Target, a DUF4242 domain-containing protein from an Actinomycetes bacterium: MPKFLIDRNFSKITEDELGEFAKNSKRMAIERFHDVVWHHSHVVIDPDGVVHTFCIYSAPDEARLRAHAAAFGGHQIDSIAIIAGDVDPDEIAV

Starting nanobody, numbered sequentially along the chain: QVKLQESGGGLVQPGESLTLSCAVSVRVSSLLGMGWYRQAPGKQREMVASIISDGDTFYLDSVKGRFTVSRDNTKNTVKLQMNSLKPEDTAIYYCNANLEDDSRTYGYWGQGTQVTVSS

Predicted structure:
């Protein structure tokens, strides 16, 4: 399955509220969206206090990722991009 | 711009029922999903129920079997039927909707409607 990078925008929410979104995202993937696999997320807070997560998921296509997000709702997706690969510094000769 | 307007809140006794309604300014069939969140005093918002474009529904565990989310494409509304209400269901209930446009998924909120279940 392809891998995707998702930029989720939650506006100004608390850490506890982000935790609830994370629980819902995980529960939806495990229980109802078996073809949507959550690997990892990075939490990023911009200078204005807006909370983003940059999430790494596997899914058949973007439509399944958007359906998964809509199932728990309450946030915005700013972008979804396919992950074409990884570059590991340990594998780079100098 | 999508506008959402909740109605149907009120004061009830434990065990009674309420129906919340959310009027939507765009066709409900064009939305990726719609749902209901609630926020009790001193608590964070929590997702209560949602319905997505294919008709699948999702519920908070504590409301399963008591609450039913549905949409009415002809009346352009989404509803939350709340049965067997408990004092712990007391909260402001917010309608939320998601719309896809230009590779983004936008989220919209209503202003909320108060539900109070007497203790």
């Amino acid at each position: 399955m392809p891998k995707f990078l998702i930029d989720r925008n939650f506006s100004k929410i608390t850490e506890d509220e982000l935790g609830e979104f994370a629980k819902n995202s995980k529960r939806m993937a495990i229980e109802r969206f078996h073809d949507v696999v959550w690997h990892h997320s990075h939490v990023v807070i911009d200078p204005d206090g807006v909370v983003h997560t940059f999430c790494i998921y596997s899914a058949p296509d973007e439509a399944r990722l958007r359906a998964h997000a809509a199932a728990f709702g309450g946030h915005q997706i700013d972008s979804i991009a396919i992950i074409a690969g990884d570059v590991d510094p340990d594998e780079i000769a100098v | 711009q999508v506008k959402l307007q909740e109605s149907g809140g009120g004061l009830v006794q434990p065990g009674e029922s309420l129906t919340l309604s959310c009027a939507v300014s765009v066709r409900v069939s064009s939305l990726l999903g719609m749902g209901w969140y609630r926020q009790a005093p001193g608590k964070q918002r929590e997702m209560v129920a949602s319905i997505i474009s294919d008709g699948d529904t999702f519920y908070l565990d504590s409301v399963k079997g008591r609450f039913t989310v549905s949409r009415d494409n002809t009346k352009n509304t989404v509803k939350l039927q709340m049965n067997s209400l408990k004092p712990e269901d007391t909260a402001i209930y917010y309608c939320n909707a998601n719309l896809e446009d230009d590779s983004r998924t936008y989220g919209y909120w209503g202003q909320g409607t108060q539900v109070t279940v007497s203790s």

Every structure and binding outcome here is a computed prediction, with no experimental measurement behind it.

## Round 1: Position 58

Problem: How does swapping the binder's phenylalanine 58 to asparagine change predicted binding?

Solution: It erodes it severely. In the starting design, our reference until something beats it, Phe58 in CDR2 rests against the target's Met28, Arg32, Phe33 and Ala71. With asparagine, no reliable complex emerges. A small polar amide is probably a poor substitute for a ring on this largely greasy patch.

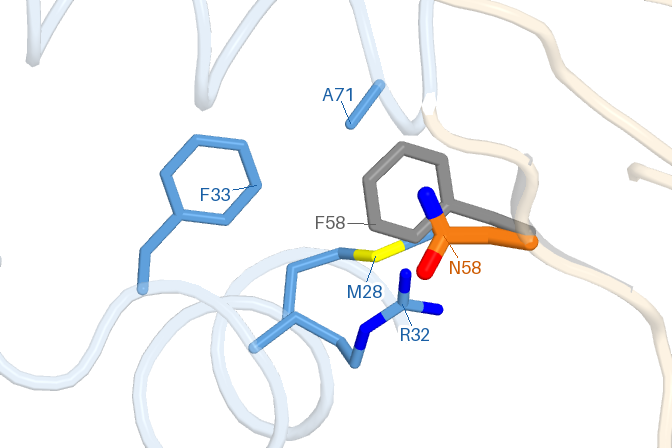
Phenylalanine 58 (gray) to asparagine (orange), overlaid on the earlier pose, with target Met28, Arg32, Phe33 and Ala71 (blue). Throughout, dashed lines are the polar contacts of just the one model drawn; a bond that most other predictions lack is treated as absent in the text.

## Round 2: Positions 50, 58, 96 and 107

Problem: Do serine 50 to alanine, phenylalanine 58 to leucine, asparagine 96 to proline and glycine 107 to threonine together make a better binder?

Solution: No, a far worse one is predicted, with no dependable pose. In the reference, binder Ser50 and Asn96 hydrogen-bond to the target backbone at Ala71 and Gly74, while Gly107 grazes the target's His75 and Gln76. The swaps remove those polar side chains and the Phe58 ring at once, so none can be singled out.

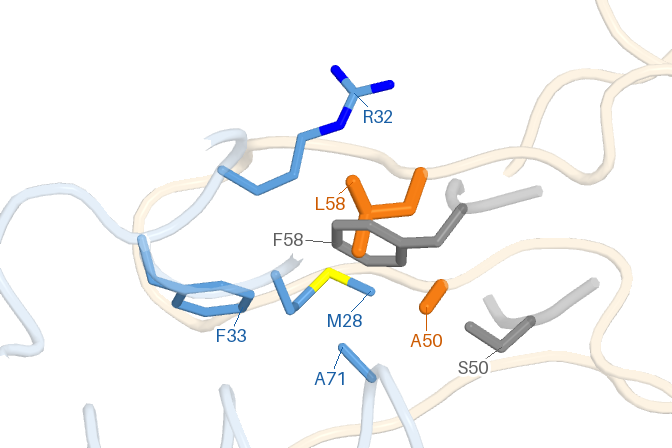
Phenylalanine 58 to leucine and serine 50 to alanine, with target Met28, Arg32, Phe33 and Ala71.

## Round 3: Position 52

Problem: Does isoleucine 52 to threonine compromise binding relative to the reference?

Solution: Yes, heavily, in the prediction. Ile52 in CDR2 lies against Ala70 and Ala71 on a target helix, and the threonine variant finds no convincing placement. Threonine is shorter and polar, which likely suits those alanine methyl groups poorly.

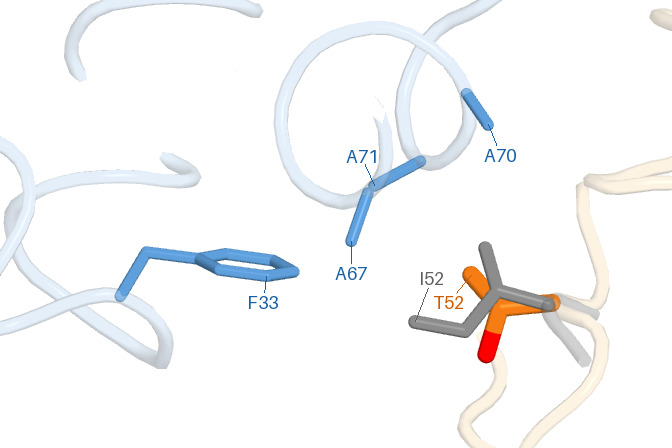
Isoleucine 52 to threonine, with target Phe33, Ala67, Ala70 and Ala71.

## Round 4: Position 103

Problem: If the serine 103 to proline variant were made, would it lose grip on the target?

Solution: Yes, its grip is expected to loosen greatly. Ser103 in CDR3 hydrogen-bonds through its backbone to the target's Arg66. With proline the binding mode becomes uncertain, perhaps because the rigid ring bends the loop away from the shape this bond needs.

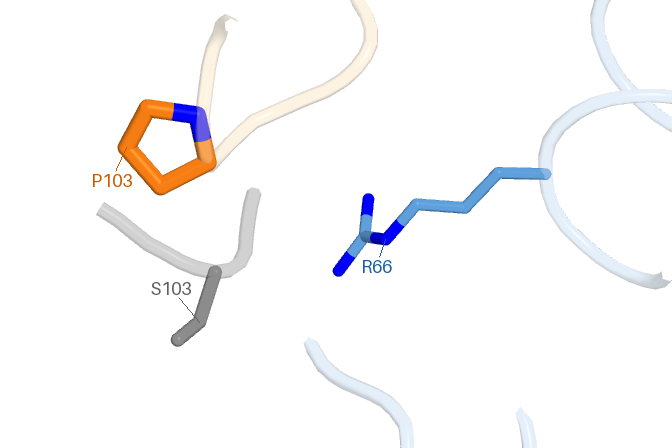
Serine 103 to proline, with target Arg66.

## Round 5: Position 96

Problem: How does the asparagine 96 to alanine variant stack up against the reference?

Solution: Far behind it on predicted binding. Asn96, early in CDR3, hydrogen-bonds to the backbone of the target's Gly74, and alanine yields no trustworthy pose. A lone methyl group may be too short to meet this target loop, whether by bonding or by packing.

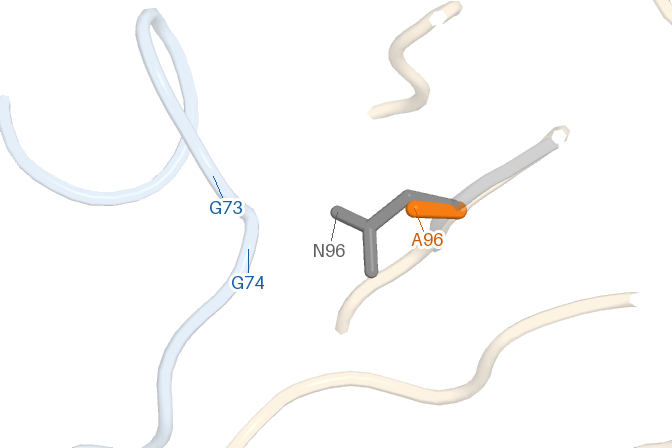
Asparagine 96 to alanine, overlaid on the earlier pose, with target Gly73 and Gly74.

## Round 6: Position 98

Problem: After asparagine 98 to glutamine, does the nanobody bind more or less avidly?

Solution: More avidly, the prediction suggests. Asn98 in CDR3 hydrogen-bonds to the backbone of the target's His75. Gln98 keeps that bond and also reaches the backbone of the target's Ala70, plausibly thanks to its extra methylene. This variant becomes the reference.

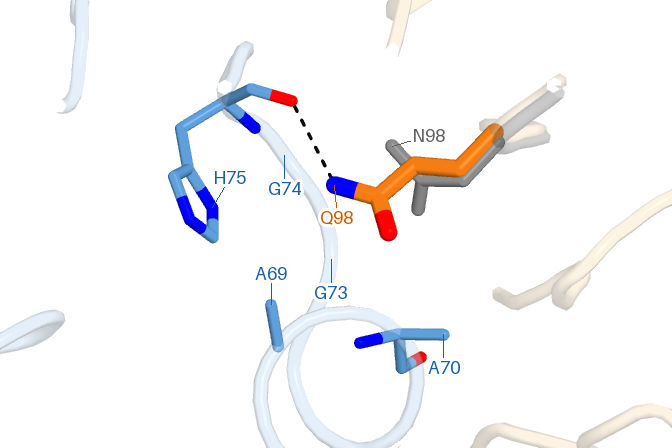
Asparagine 98 to glutamine, with target Ala70, Gly73, Gly74 and His75.

## Round 7: Position 33

Problem: What does glycine 33 to leucine do to binding?

Solution: It sharply erodes predicted binding. Gly33 in CDR1 only brushes the target's Ala70, and with leucine the complex cannot be placed with confidence. There may be no room for a bulky side chain, or the loop may depend on glycine's flexibility.

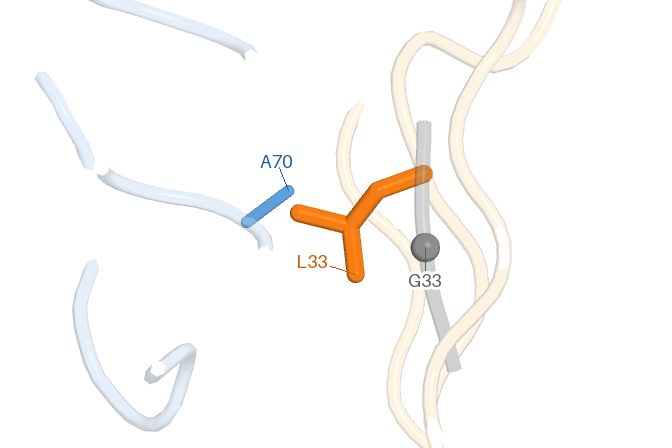
Glycine 33 to leucine, with target Ala70.

## Round 8: Position 103

Problem: Does serine 103 to glutamate make this a better binder?

Solution: No, it is predicted to be about the same, so the reference stands. Glu103 keeps serine's backbone hydrogen bond to the target's Arg66 but forms no salt bridge, despite the opposite charges. Elsewhere, binder Met47 comes to rest on target Met28. Position 103 seems to work mainly through its backbone.

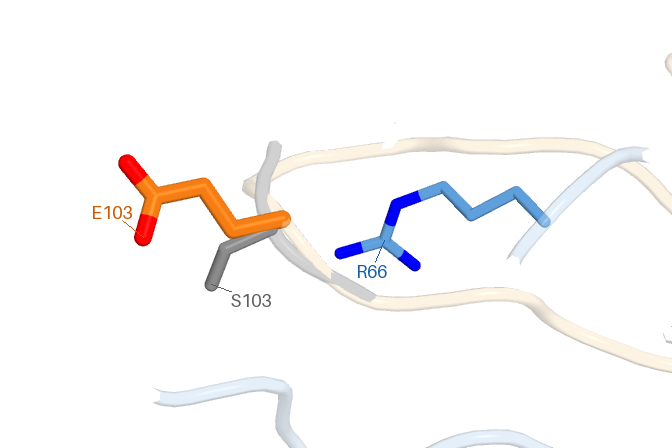
Serine 103 to glutamate, with target Arg66.

## Round 9: Position 100

Problem: Does glutamate 100 to aspartate weaken binding relative to the reference?

Solution: No, the modelled binding roughly matches it, and the swap is not kept. Glu100 in CDR3 both leans on the target's Arg66 and forms a salt bridge with it. The shorter Asp100 keeps only the bridge, while binder Leu32 picks up packing against target Arg66 and Ala70, which may offset the loss.

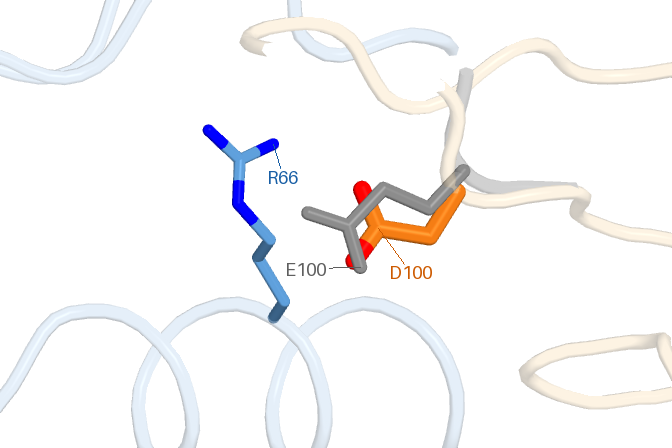
Glutamate 100 to aspartate, with target Arg66.

## Round 10: Position 58

Problem: Would a phenylalanine 58 to tyrosine variant lose its grip?

Solution: Yes, its predicted grip loosens a great deal. Yet Tyr58 covers the same target residues as phenylalanine: Met28, Arg32, Phe33 and Ala71. The added hydroxyl may be costly to bury, and binder Glu100 now sits near the like-charged target Glu62, but the contacts do not clearly explain so large a drop.

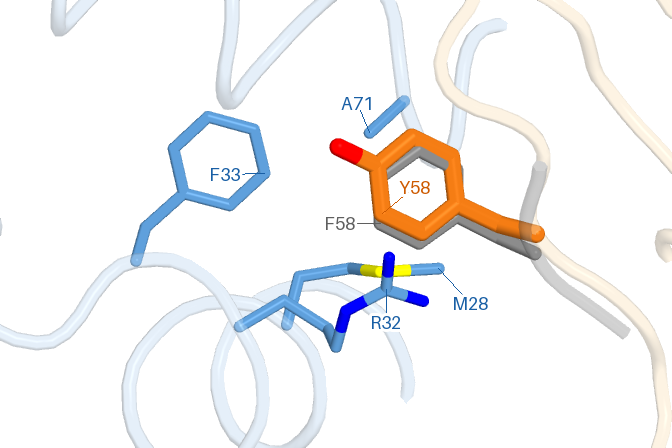
Phenylalanine 58 to tyrosine, with target Met28, Arg32, Phe33 and Ala71.

## Round 11: Position 105

Problem: How does threonine 105 to aspartate compare with the reference?

Solution: It comes out ahead on predicted binding and becomes the new reference. Thr105 in CDR3 hydrogen-bonds to the target's Arg66, and both packs against and pairs backbones with the target's Ile77. Asp105 keeps the Ile77 contacts and now lies against Arg66 in a salt bridge, the likely source of the gain.

The surroundings adjust too. Binder Glu100 gives up its own bridge to Arg66, and binder Leu32 settles against that arginine. Binder Gln98 trades its bond to target Ala70 for packing on Ala70 and Gly73, while binder Tyr37 slips off target Phe21.

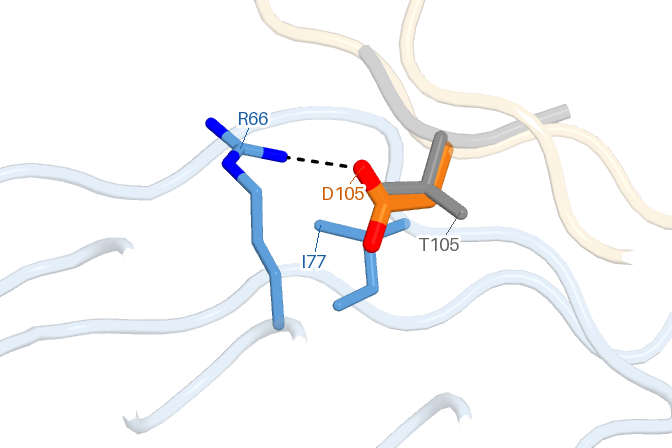
Threonine 105 to aspartate, with target Arg66 and Ile77.

## Round 12: Positions 32, 33, 96 and 103

Problem: With leucine 32 to glutamate, glycine 33 to valine, asparagine 96 to threonine and serine 103 to arginine, is binding more or less avid?

Solution: Much less avid, by prediction, and no credible pose remains. In the reference, binder Leu32 and Ser103 contact target Arg66, Gly33 skims Ala70, and Asn96 bonds to Gly74. Single swaps at 33 and 96 have already fared badly, making those positions suspects, but this combination cannot settle the cause.

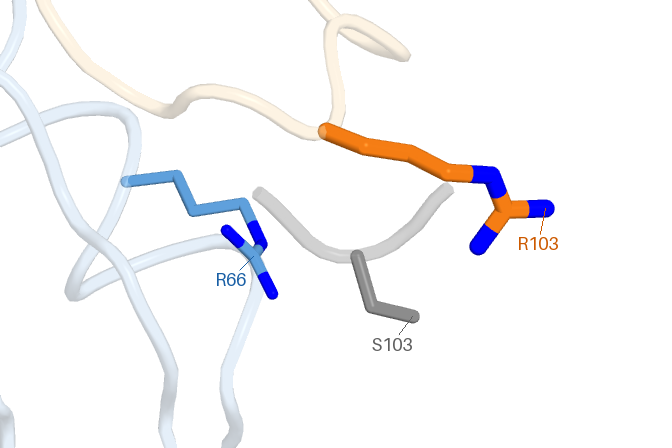
Serine 103 to arginine, overlaid on the earlier pose, with target Arg66.

## Round 13: Positions 34, 99, 100 and 103

Problem: How do methionine 34 to alanine, leucine 99 to tyrosine, glutamate 100 to leucine and serine 103 to arginine change binding?

Solution: Together they boost predicted binding, and all four pass into the reference. Binder positions 34 (CDR1) and 99 (CDR3) make no lasting target contact before or after. Leu100 lies against the target's Arg66 as glutamate did, and Arg103 keeps the backbone bond to it. These unchanged contacts do not explain the gain, and no single swap can take the credit.

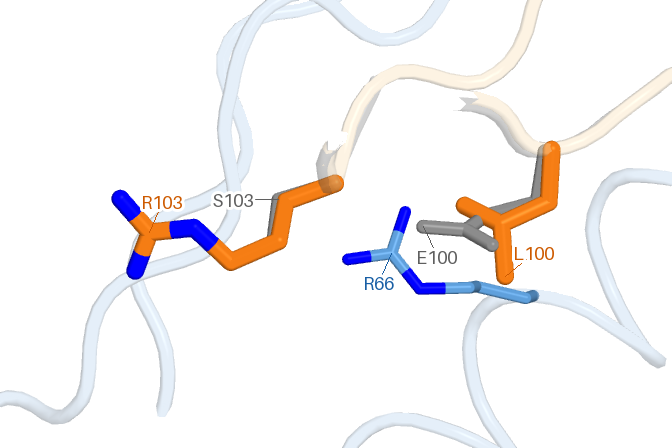
Serine 103 to arginine and glutamate 100 to leucine, with target Arg66.

## Round 14: Positions 98, 99, 103 and 105

Problem: Do glutamine 98 to phenylalanine, tyrosine 99 to leucine, arginine 103 to glycine and aspartate 105 to threonine improve the binder?

Solution: No, they are predicted to make it far worse. Phe98 spreads over the target's Ala69, Ala70, Gly73 and His75 but loses glutamine's hydrogen bonds to the Gly74 and His75 backbone. Thr105 reduces the salt bridge with target Arg66 to a hydrogen bond. Gly103 retains its backbone bond, and Leu99 stays out of steady contact. The lost polar interactions are plausible causes, though their shares are unknown.

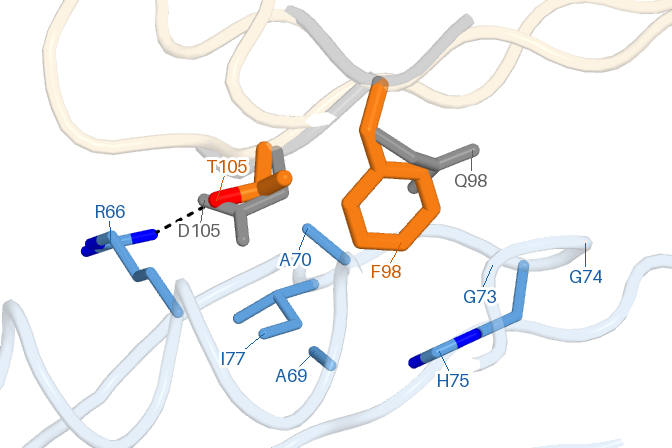
Glutamine 98 to phenylalanine and aspartate 105 to threonine, with target Arg66, Ala70, Gly74, His75 and Ile77.

## Round 15: Position 105

Problem: Does aspartate 105 to proline compromise binding?

Solution: Yes, predicted binding falls steeply, leaving no reliable complex. Proline has neither the charge to pair with the target's Arg66 nor a backbone NH to offer its Ile77. Since uncharged threonine does support a pose here, disrupted backbone pairing is probably part of the reason.

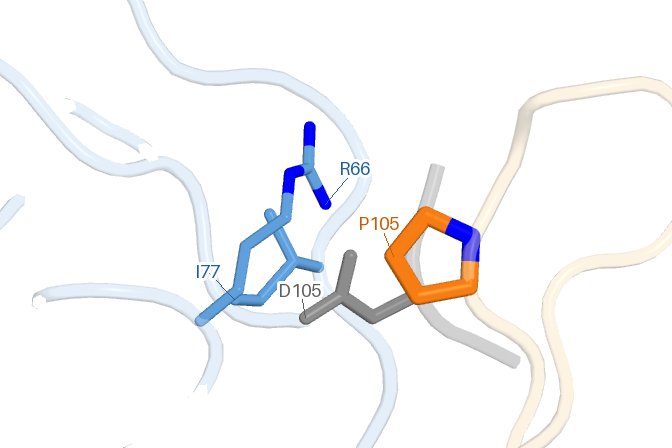
Aspartate 105 to proline, with target Arg66 and Ile77.

## Round 16: Position 96

Problem: If asparagine 96 to methionine were built, would the grip slacken?

Solution: No, it is expected to stay about the same, and the reference keeps asparagine. Met96 replaces the hydrogen bond to target Gly74 with packing on Gly73 and Gly74. Binder Gly107 gains a backbone bond with target His75, binder Tyr37 loses contacts with those target glycines but leans on Phe72, and binder Leu32 leaves target Arg66. Read alongside alanine in round 5, this suggests that reaching the loop matters more than the particular bond.

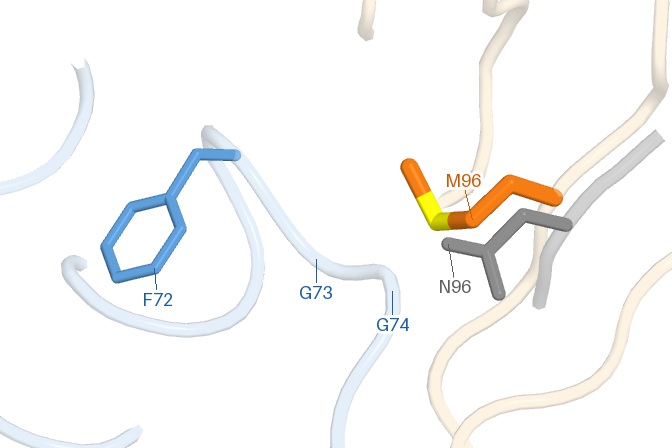
Asparagine 96 to methionine, with target Phe72, Gly73 and Gly74.

## Round 17: Positions 56, 58, 103 and 104

Problem: Where do aspartate 56 to phenylalanine, phenylalanine 58 to aspartate, arginine 103 to tryptophan and arginine 104 to tyrosine leave the binder against the reference?

Solution: Far behind in predicted binding, without a convincing pose. In the reference, binder Asp56 grazes target Arg32, Arg103 bonds to Arg66, and Arg104 rests on Asp78. Putting a charge on the greasy patch under Phe58 is a likely problem given rounds 1 and 10, although the other swaps may contribute.

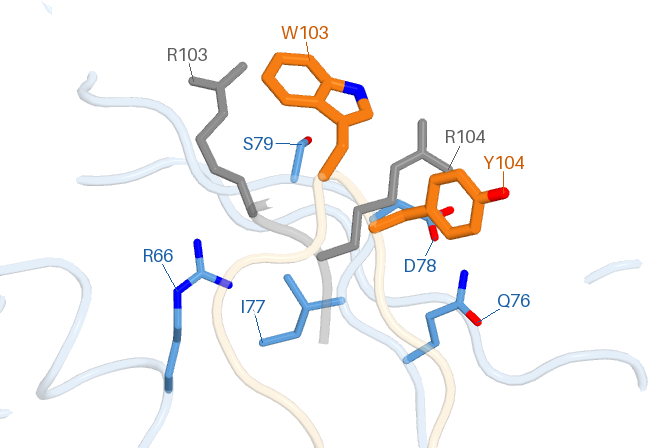
Arginine 103 to tryptophan and arginine 104 to tyrosine, overlaid on the earlier pose, with target Arg66, Gln76, Ile77 and Asp78.

## Round 18: Position 52

Problem: After isoleucine 52 to alanine, does the nanobody hold on more or less avidly?

Solution: Less avidly, according to the prediction. Ala52 loses isoleucine's packing on the target's Ala70 and Ala71, and binder Leu32 comes off target Arg66. Together with threonine in round 3, this points to a need for nonpolar bulk.

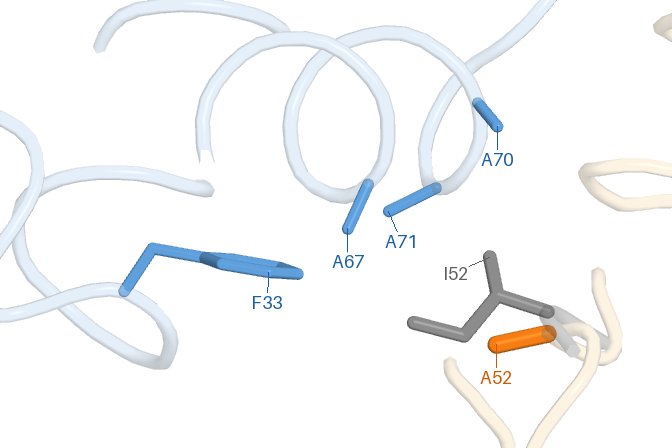
Isoleucine 52 to alanine, with target Phe33, Ala67, Ala70 and Ala71.

## What this target wants

The best design comes from round 13 and is predicted to bind far better than the start, with a confidently modelled interface. It carries Ala34, Gln98, Tyr99, Leu100, Arg103 and Asp105.

Its sequence: QVKLQESGGGLVQPGESLTLSCAVSVRVSSLLGAGWYRQAPGKQREMVASIISDGDTFYLDSVKGRFTVSRDNTKNTVKLQMNSLKPEDTAIYYCNAQYLDDRRDYGYWGQGTQVTVSS

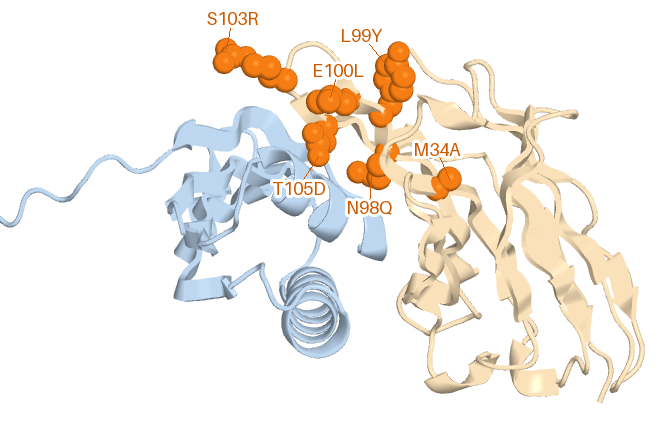
The final complex, with the target pale blue, the binder pale orange and the changed side chains as orange spheres.

The predictions favor hydrophobic packing from CDR2: phenylalanine at 58 on the target's Met28, Arg32, Phe33 and Ala71, and isoleucine at 52 on its Ala70 and Ala71. Along the target backbone from Ala71 to His75, they favor glutamine at binder position 98 and a side chain with enough reach at 96, either asparagine or methionine. Binder Tyr37, Ser50 and Trp109 also line this stretch, though none was tested alone.

At the target's Arg66, they favor aspartate at binder position 105, which also pairs backbones with target Ile77. Positions 100 and 103 are more forgiving, and the best design contacts Arg66 with a leucine side chain and an arginine backbone there.

The swaps they disfavor are proline at 103 or 105, bulk in place of Gly33, alanine at 96, smaller side chains at 52, and polar replacements at 58, even one as similar as tyrosine.